Substitutions in a nanobody directed at TsgA13

The target is TsgA13, a putative ABC transporter glucose-binding protein from Haloferax volcanii: TGGDTGDTDDTEASETTASEGTTSGTTTGDVETTDGGGPSEGETVNAAWVYISEIGDLGWSWAHDQARQAVDEQYDWLETEYTEAVAPSDSERVFEQYAQGDVDVIFGTTFGYQDPMYAVAEDYPDTVFEHATGYRTRENMGRYMGRIYEPRYLAGQATGMVTENNTIGYVAAFPIPEVVRSINAMALGARSVNPEATFKVRWVNAWFDPPTAREAANALIDEGCDVIAQEQDSPAAVRAASDAGVWTSGYNAPMGQFGGENYLISPIWDWTEFYGPTLESLHEGSWEADAFWGGMETGVPMLDEWGPNVSQEVKDQVAATEEQILNDELDVWAGSAFEGESDEFLFQEMSSFVEGVEGEVPS

The starting binder is a 123-residue nanobody: EVQLVESGGGLVQPGGSLRLSCAASGFTFRSYRMYWVRQAPGKGLEWVSEISTGGSLTKYPDSVKGRFTISRDNAKNTLYLQMNSLRPEDTAVYYCARGSTYYQWGSGTFDYRGQGTLVTVSS

Here is the predicted structure of the unmutated complex.
């Protein structure tokens, strides 16, 4: 085995070339194309992505980079670049290097980039910044995230229907609201169709650590979990479940090839549905900082294709529930401790488990 | 079972307009890129449009760009093609087609298509 361990791409620093810094002291309206000038739509937009991990991870960074590649191909007026495997502690330097150059918009794709990006955005008001998963904004800095808990709920129903032991394992990253929200939604989904379903959670304390994720999955299987779900930036837990002949649900990217005969389905991302409109607005001179929080109706959070052995009964149940979500006929949180909570709370504050998840969220 | 059912074809004069629809069932429609393709009499299949899963990206060949507009309604599992300024060379059977399950914008690959709807543009 071996596969997914280690960072094999050490060239990320060489892809960021600082040019002569040109920073305007003028505030506001930091759009790369001007609307008042009419044919400003002919100008090139230079966009850069900063990724926490390698784009080949088949996880979070991969999903963002698929969208970068799609928009790069789509728009003749767009030039794209990226820097991968950027630890949060290095990210301020990378953002600053891009902002000093010819880059018009910088996408920072992980939670840990919040404070570094926020600081750089203040110093470079003519550059546009967009922060995935963040909660802070500036006039030139927007934020974006998808309501992945909607497809998590749906995948949860599938887990609840297929489990025979009523015990589902979840290989988790960090005990932060983002992850707690996903765990809770999956548990609510499972218990909506199987009130006896319970979840056991193991925390990897990393977004990307394939050996530890695999070990966590195997430990959960040894504890009696007959379904393994995960929230990691790699397919390692899905592979472990597949090797053990256990049902599995992945995350971030289509994972049928890794789950094989026991693949259920995965919540996944299509970031083209955010990046396309955002880049068009920059090109047209109409971009404004915003707090994008899109559900399945936007196409950003979605479901992968069903695994080969999933029954029609499961597919029909999930399809019916999906229709309710899309028609605003189902509140994922209904009947739970979180019913009626604001989007701000769901995004930033959720720190406890719903009924059916073992234990407590670590503090 | 994947089903794609096209409708809205018919006879129209040059310069006219038509709106095609495609009702999808048997798969998770919102998870797939979608295509319109067409086949003129005696010709092979010609790609006409591609749309991303949420509809944010659309692509057209030069022959129809500016005249045709692809769209989708994921809540209704329906794909559309608005065809304006129709020309006799647009006469064809139009098919709704499903892209692959993997991300590959612009690849031109699809795995299922419907029965088609006939569009005839004639004075």
């Amino acid at each position: 085995t071996g596969g997914d361990t280690g960072d094999t791409d050490d060239t990320e620093a060489s892809e960021t070339t600082a040019s002569e810094g040109t920073t305007s002291g003028t505030t506001t309206g930091d759009v790369e194309t001007t609307d008042g000038g009419g044919p400003s739509e002919g100008e090139t937009v230079n966009a850069a992505w900063v990724y926490i991990s390698e784009i080949g991870d088949l996880g979070w960074s991969w999903a963002h980079d698929q969208a970068r590649q799609a928009v790069d191909e789509q728009y003749d007026w767009l030039e794209t670049e990226y820097t991968e495997a950027v630890a949060p502690s290095d990210s301020e330097r990378v953002f600053e290097q891009y902002a000093q150059g010819d880059v018009d918009v910088i996408f920072g794709t992980t939670f840990g980039y919040q404070d570094p990006m926020y600081a750089v955005a203040e110093d470079y008001p003519d550059t546009v910044f967009e922060h995935a998963t963040g909660y802070r904004t500036r006039e030139n800095m927007g934020r974006y995230m998808g309501r992945i808990y909607e497809p998590r709920y749906l995948a949860g129903q599938a887990t609840g229907m297929v489990t025979e032991n009523n015990t589902i394992g979840y290989v988790a990253a960090f005990p932060i609201p983002e992850v707690v929200r996903s765990i809770n939604a999956m548990a609510l989904g499972a218990r909506s169709v199987n009130p006896e379903a319970t979840f056991k959670v193991r925390w990897v304390n990393a977004w990307f650590d394939p050996p530890t994720a695999r070990e966590a999955a195997n430990a959960l299987i040894d504890e009696g979990c007959d379904v393994i779900a995960q929230e990691q930036d790699s397919p390692a837990a899905v592979r472990a479940a597949s090797d053990a002949g256990v049902w599995t649900s992945g995350y971030n990217a289509p994972m049928g090839q890794f789950g094989g005969e026991n693949y259920l389905i995965s919540p996944i991302w299509d970031w083209t549905e955010f990046y396309g409109p955002t880049l068009e607005s920059l090109h047209e001179g109409s971009w404004e900082a915003d707090a994008f929080w899109g559900g399945m109706e936007t196409g950003v959070p979605m479901l992968d294709e069903w695994g080969p052995n999933v029954s029609q009964e499961v597919k029909d149940q999930v399809a019916a529930t999906e229709e309710q979500i899309l028609n605003d006929e189902l509140d994922v949180w209904a009947g739970s401790a979180f019913e009626g909570e604001s989007d701000e709370f769901l995004f930033q504050e959720m720190s406890s488990f719903v009924e059916g998840v073992e234990g407590e969220v670590p503090s | 079972e994947v089903q794609l059912v096209e409708s809205g074809g018919g006879l129209v004069q040059p310069g006219g307009s038509l709106r095609l629809s495609c009702a999808a069932s048997g798969f998770t429609f919102r998870s797939y890129r979608m295509y319109w393709v067409r086949q003129a009499p005696g010709k092979g299949l010609e790609w006409v449009s591609e749309i991303s899963t949420g509809g944010s990206l659309t692509k057209y060949p030069d022959s129809v760009k500016g005249r045709f507009t692809i769209s989708r309604d994921n809540a209704k599992n329906t794909l559309y093609l608005q065809m304006n300024s129709l020309r006799p060379e647009d006469t064809a059977v139009y098919y709704c087609a499903r892209g692959s399950t993997y991300y590959q914008w612009g690849s031109g690959t699809f795995d299922y298509r419907g029965q088609g709807t006939l569009v005839t543009v004639s004075s």

The site combines target helices bearing Trp62, Ala70, Gln74 and Glu273 with a strand and loop running through Met302, Glu305 and Trp306. It mixes acidic and nonpolar surfaces. The binder's CDR1 lies by target Glu305 and Glu322, CDR2 gathers around Glu273, and CDR3 rests its aromatic rings along the Trp62 helix.

Every structure and binding effect here is a prediction model's judgement of the interface, and none is measured. Numbering is sequential along each chain, with no antibody scheme. Each variant is built on the baseline, the best design so far.

Binder Arg33, in CDR1, has no steady target contact. Does p.Arg33Lys hurt predicted binding?

Yes, severely, and the baseline stays. The variant cannot be placed confidently on the target. Since lysine keeps the charge, arginine's shape or hydrogen bonding may support the binder's loops, but the contacts offer no explanation.

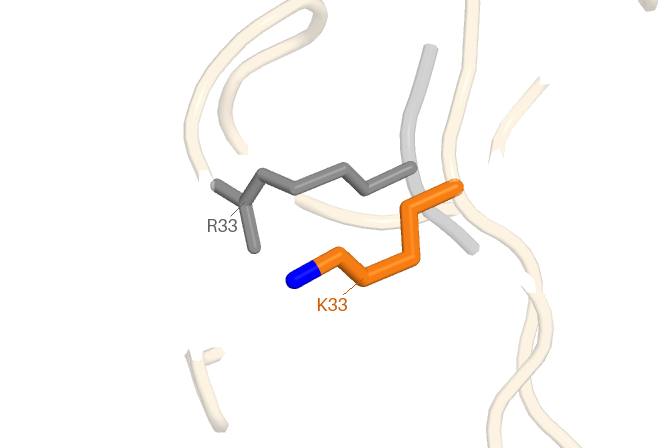
Close-up of p.Arg33Lys, old side chain gray and new orange; target residues, blue in these close-ups, are too distant to appear. The close-ups each come from a single predicted structure, whose polar contacts are dashed; the description keeps to bonds found in a majority of the models.

Binder Thr53, in CDR2, hydrogen-bonds to target Asp270 and, through its backbone, to Glu273. Is p.Thr53Tyr harmful or helpful to the modelled complex?

Very harmful, so it is dropped. No reliable binding arrangement emerges, perhaps because a large ring cannot fit where the loop approaches these carboxylates.

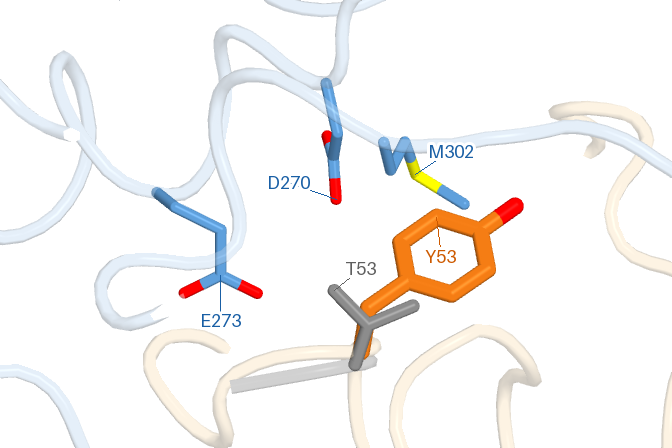
The p.Thr53Tyr substitution with target Asp270, Glu273 and Met302, the old binder overlaid on the new pose.

Binder Lys65 is a framework residue without a lasting target contact. True or false: p.Lys65Glu is predicted to outperform the baseline.

True, and it becomes the baseline. Glu65 makes no steady contact either, but the pose shifts and binder Trp105 gains packing against target Glu73. Any benefit of the charge reversal seems indirect.

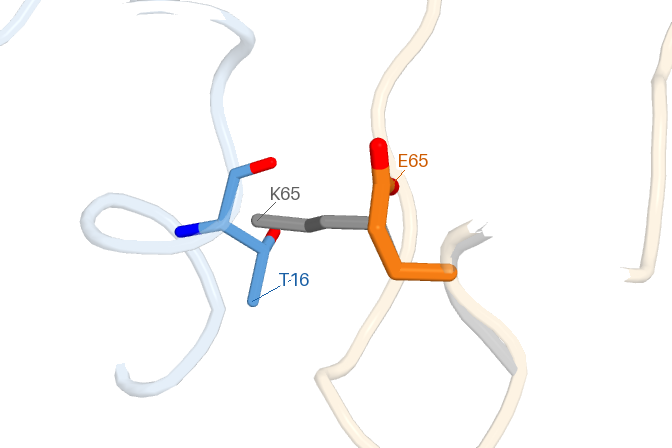
The p.Lys65Glu substitution with target Thr16, the old binder overlaid on the new pose.

Neither framework Pro61 nor CDR3 Ser107 steadily touches the target. Were the binder to carry p.Pro61Ala and p.Ser107Glu, how would it fare?

Likely far worse than the baseline, which stands. The model finds no convincing complex. Added negative charge might be repelled by this acidic target, or losing proline might alter the framework; this pair cannot distinguish the two.

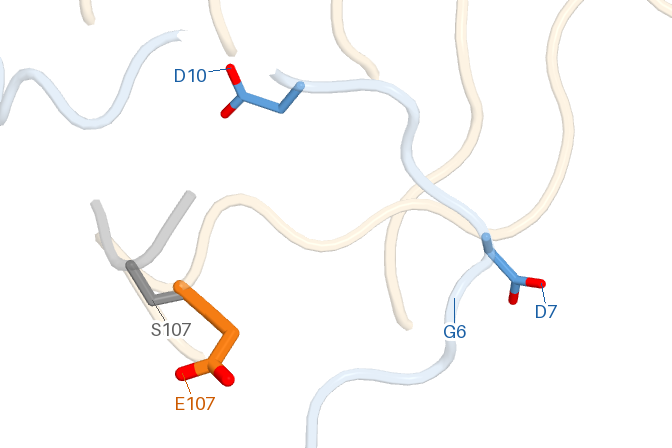
The p.Ser107Glu substitution with target Gly6, Asp7 and Asp10.

Take p.Pro61Ala alone, at that same noncontacting binder position. Is its computed effect affinity-enhancing, affinity-reducing or affinity-neutral?

About neutral, and it is not adopted. Ala61 gains no partner, while binder Tyr103 loses its packing on target Gln66. The previous loss therefore probably comes from p.Ser107Glu, alone or in combination.

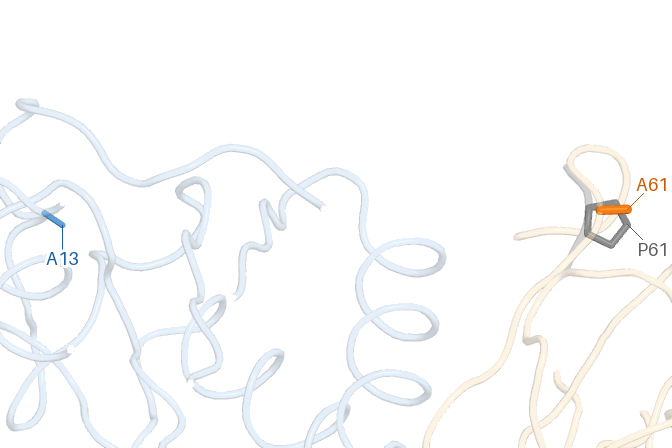
The p.Pro61Ala substitution with target Ala13.

Binder Thr28, in CDR1, grazes target Trp306. In CDR3, Ser100 has no steady partner, and Tyr102 lies against target Trp62, Pro254, Ile268, Asp270 and Met302. Do p.Thr28Ile, p.Ser100Lys and p.Tyr102Trp together hurt predicted binding?

No, they help greatly, and all enter the baseline. Ile28 packs against target Glu305 and Trp306, and its backbone hydrogen-bonds to Glu305. Trp102 trades target Ile268 for Gln66, Lys100 stays unpartnered, and binder Arg30 loses packing on target Glu322. Larger nonpolar surfaces at 28 and 102 plausibly fill the site better, though no substitution is isolated here.

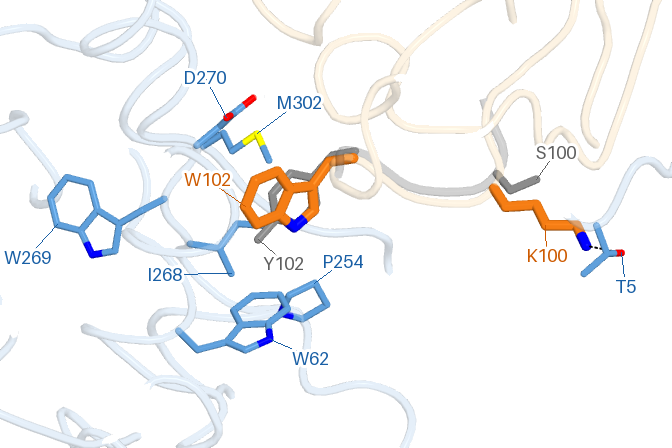
The p.Tyr102Trp and p.Ser100Lys substitutions with target residues including Trp62, Pro254, Asp270 and Met302.

Binder Arg30, in CDR1, forms a salt bridge with target Glu322, bonds to the Met296 backbone and touches Leu326. Binder Thr53 hydrogen-bonds to target Asp270 and Glu273. In CDR3, Tyr103 covers target Trp62 and Gln66, while Thr109 lacks a partner. Is combining p.Arg30His, p.Thr53Ser, p.Tyr103Glu and p.Thr109Arg harmful or helpful?

Very harmful in the prediction, so none is kept. His30 packs and hydrogen-bonds with target Glu322 but lacks the salt bridge. Ser53 loses the side-chain bond to target Glu273, Glu103 only brushes target Asp9, and Arg109 finds no partner. The pose shifts, and binder Ile28 loses hold of target Glu305. Any of these losses could contribute.

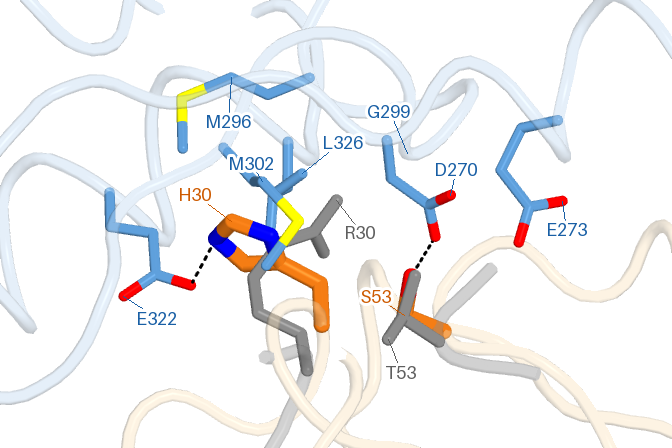
The p.Arg30His and p.Thr53Ser substitutions with target residues including Asp270, Glu273, Met296 and Glu322.

Binder Ile28 holds target Glu305 and Trp306, and binder Arg30 pairs with target Glu322. The backbone of CDR2 Gly55 bonds to target Glu273, whereas CDR3 Phe110 has no steady contact. True or false: a variant with p.Ile28Phe, p.Arg30Trp, p.Gly55Arg and p.Phe110Asn would outperform the baseline.

False; it is predicted to fall far short, with no dependable pose, and is discarded. Crowding in CDR1 or CDR2, a missing salt bridge and weaker internal support for CDR3 are all possible causes.

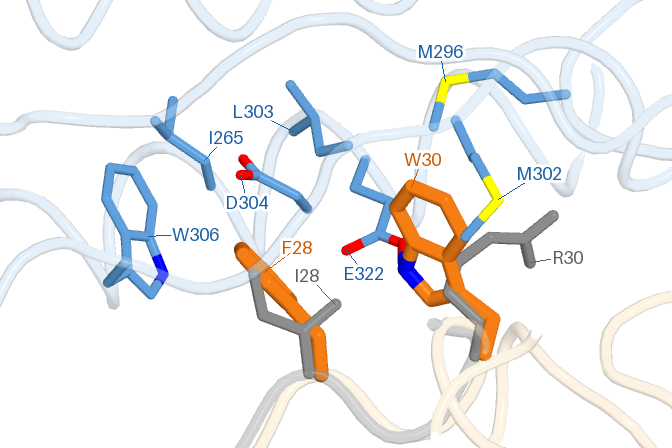
The p.Arg30Trp and p.Ile28Phe substitutions with target residues including Met296, Trp306 and Glu322.

Binder Ile28 rests on target Glu305 and Trp306, Pro61 in the framework has no partner, and CDR3 Arg98 skims target Glu305. How would a binder with p.Ile28Thr, p.Pro61Ala and p.Arg98Lys fare?

Likely far worse, so the baseline holds. Thr28 loses isoleucine's packing and backbone bond and merely grazes target Glu322. Ala61 and Lys98 make much the same contacts as their predecessors, leaving position 28 the leading suspect.

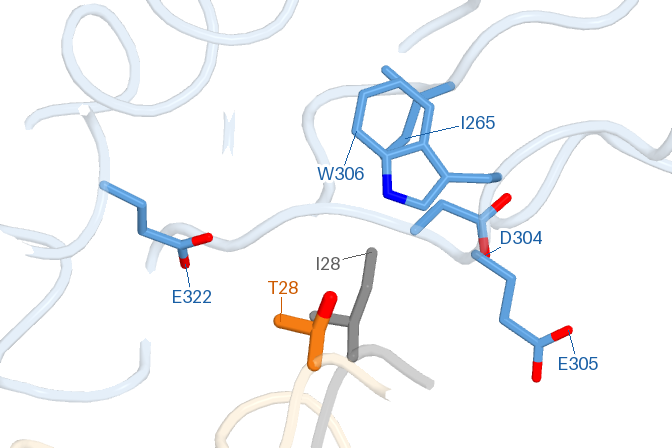
The p.Ile28Thr substitution with target Ile265, Asp304, Glu305, Trp306 and Glu322.

In CDR3, Arg98 and Gln104 lightly touch target Glu305 and Gln66 respectively; binder Thr109, Tyr112 and framework Pro61 lack steady contacts. Categorise p.Pro61Ala, p.Arg98Lys, p.Gln104Asn, p.Thr109Asp and p.Tyr112Ser together: do they enhance, reduce or preserve predicted affinity?

They enhance it slightly, and all join the baseline. None of the new residues steadily touches the target, so contacts do not explain the gain. That Ala61 and Lys98 are tolerated here further implicates p.Ile28Thr in the preceding loss.

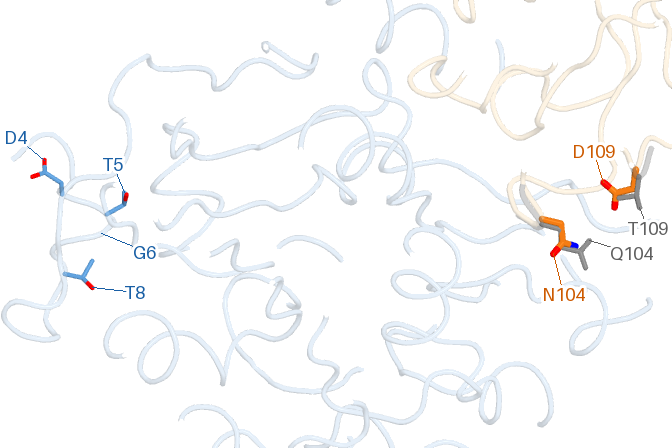
The p.Gln104Asn and p.Thr109Asp substitutions with target Asp4, Thr5, Gly6 and Thr8.

Binder Lys100 and Asn104, both in CDR3, have no regular target partners. Do p.Lys100Tyr and p.Asn104Gln hurt predicted binding?

Yes, and both are dropped. Tyr100 makes no steady contact, and Gln104 just reaches target Gln66. Removing a positive charge may weaken attraction to the acidic target, but the two effects are not separated.

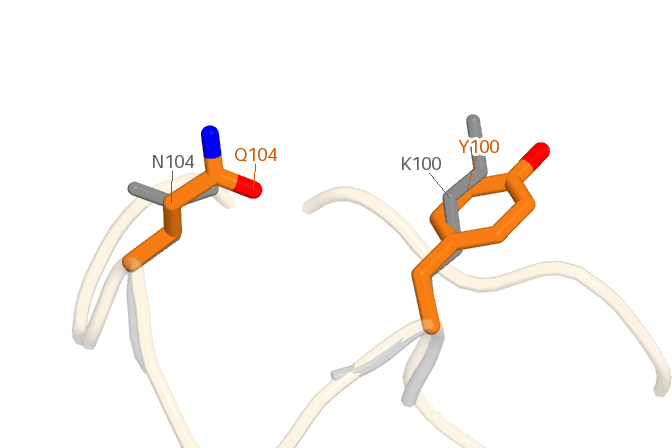
The p.Asn104Gln and p.Lys100Tyr substitutions, with no target residue near enough to draw.

Binder Leu57, in CDR2, nestles among target Ala70, Gln74, Tyr75 and Thr272. Is p.Leu57Tyr harmful or helpful to the modelled complex?

Strongly harmful, so leucine stays. The variant has no trustworthy placement, suggesting that this space between helices accepts leucine but not a longer, rigid ring with a polar tip.

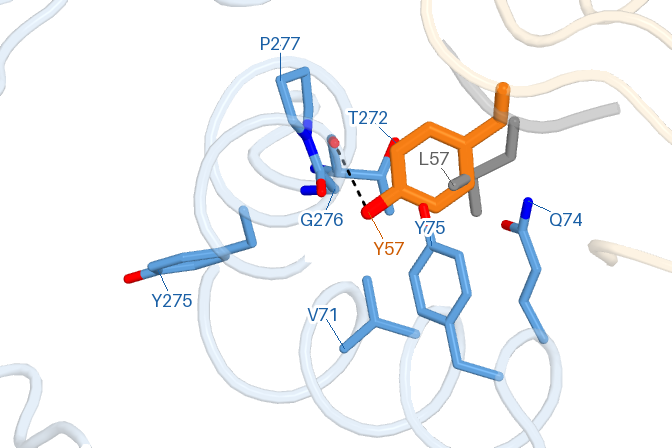
The p.Leu57Tyr substitution with target residues including Val71, Gln74, Tyr75 and Thr272.

Binder Asn104 has no lasting target contact. True or false: p.Asn104Leu would outperform the baseline.

False; the two are predicted roughly to tie, and asparagine remains. Leu104 only brushes target Gln66, probably burying too little surface to matter.

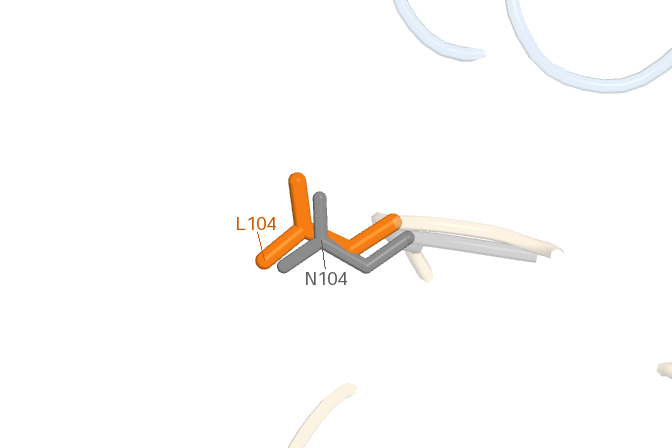
The p.Asn104Leu substitution, with no target residue near enough to draw.

Binder Ser52, in CDR2, hydrogen-bonds to target Glu273. Is p.Ser52Tyr expected to be affinity-enhancing, affinity-reducing or affinity-neutral?

Sharply affinity-reducing in the model, and the baseline is unchanged. No credible complex emerges. Tyrosine keeps a hydroxyl but carries it much farther out, probably breaking the close fit around target Glu273.

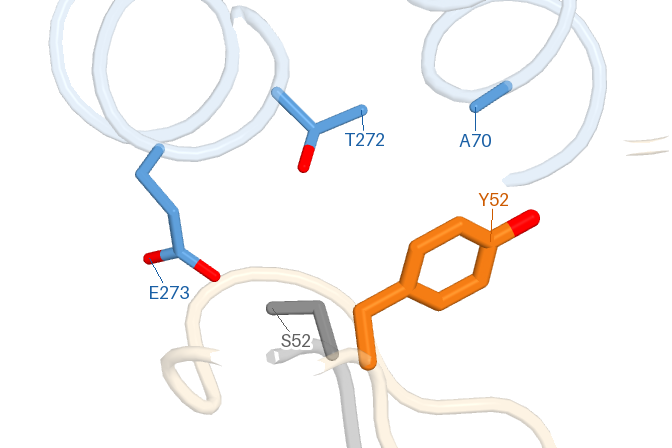
The p.Ser52Tyr substitution with target Ala70, Thr272 and Glu273.

The best design overall carries p.Thr28Ile, p.Pro61Ala, p.Lys65Glu, p.Arg98Lys, p.Ser100Lys, p.Tyr102Trp, p.Gln104Asn, p.Thr109Asp and p.Tyr112Ser. Its interface is confidently modelled, and its predicted binding is far better than the starting design's.

Its sequence is: EVQLVESGGGLVQPGGSLRLSCAASGFIFRSYRMYWVRQAPGKGLEWVSEISTGGSLTKYADSVEGRFTISRDNAKNTLYLQMNSLRPEDTAVYYCAKGKTWYNWGSGDFDSRGQGTLVTVSS

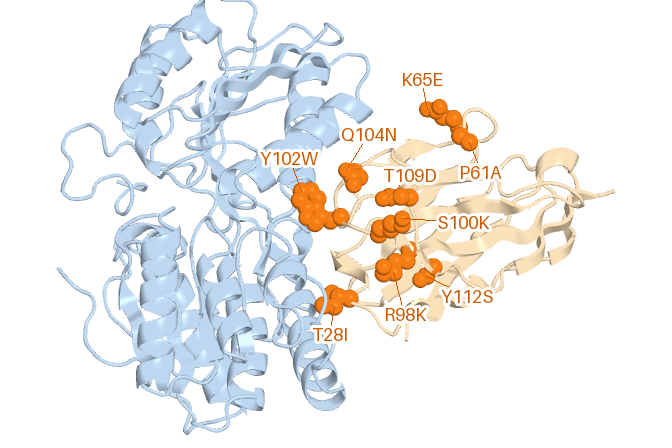
The final complex, target pale blue and binder pale orange, with side chains that differ from the start as orange spheres.

The predictions favor a compact CDR2, with binder Ser52, Thr53, Gly54, Gly55 and Ser56 hydrogen-bonding to target Glu273 and an aliphatic Leu57 alongside. In CDR1 they favor nonpolar Ile28 against target Glu305 and Trp306, with binder Ser31 and Tyr32 adding hydrogen bonds. The preferred design keeps basic Arg30 and Lys59 paired with target Glu322 and Glu73. Its aromatic Trp102, Tyr103 and Trp105 cover the target helix from Trp62 to Gln74.

The predictions disfavor tyrosine at binder positions 52, 53 and 57, and combinations that strip away the Ile28 packing, the Arg30 salt bridge or the Tyr103 ring. Position 104 looks tolerant, but lack of contact does not make a position free to change: the model prefers arginine to lysine at 33, prefers glutamate to lysine at 65, and appears to disfavor glutamate at 107.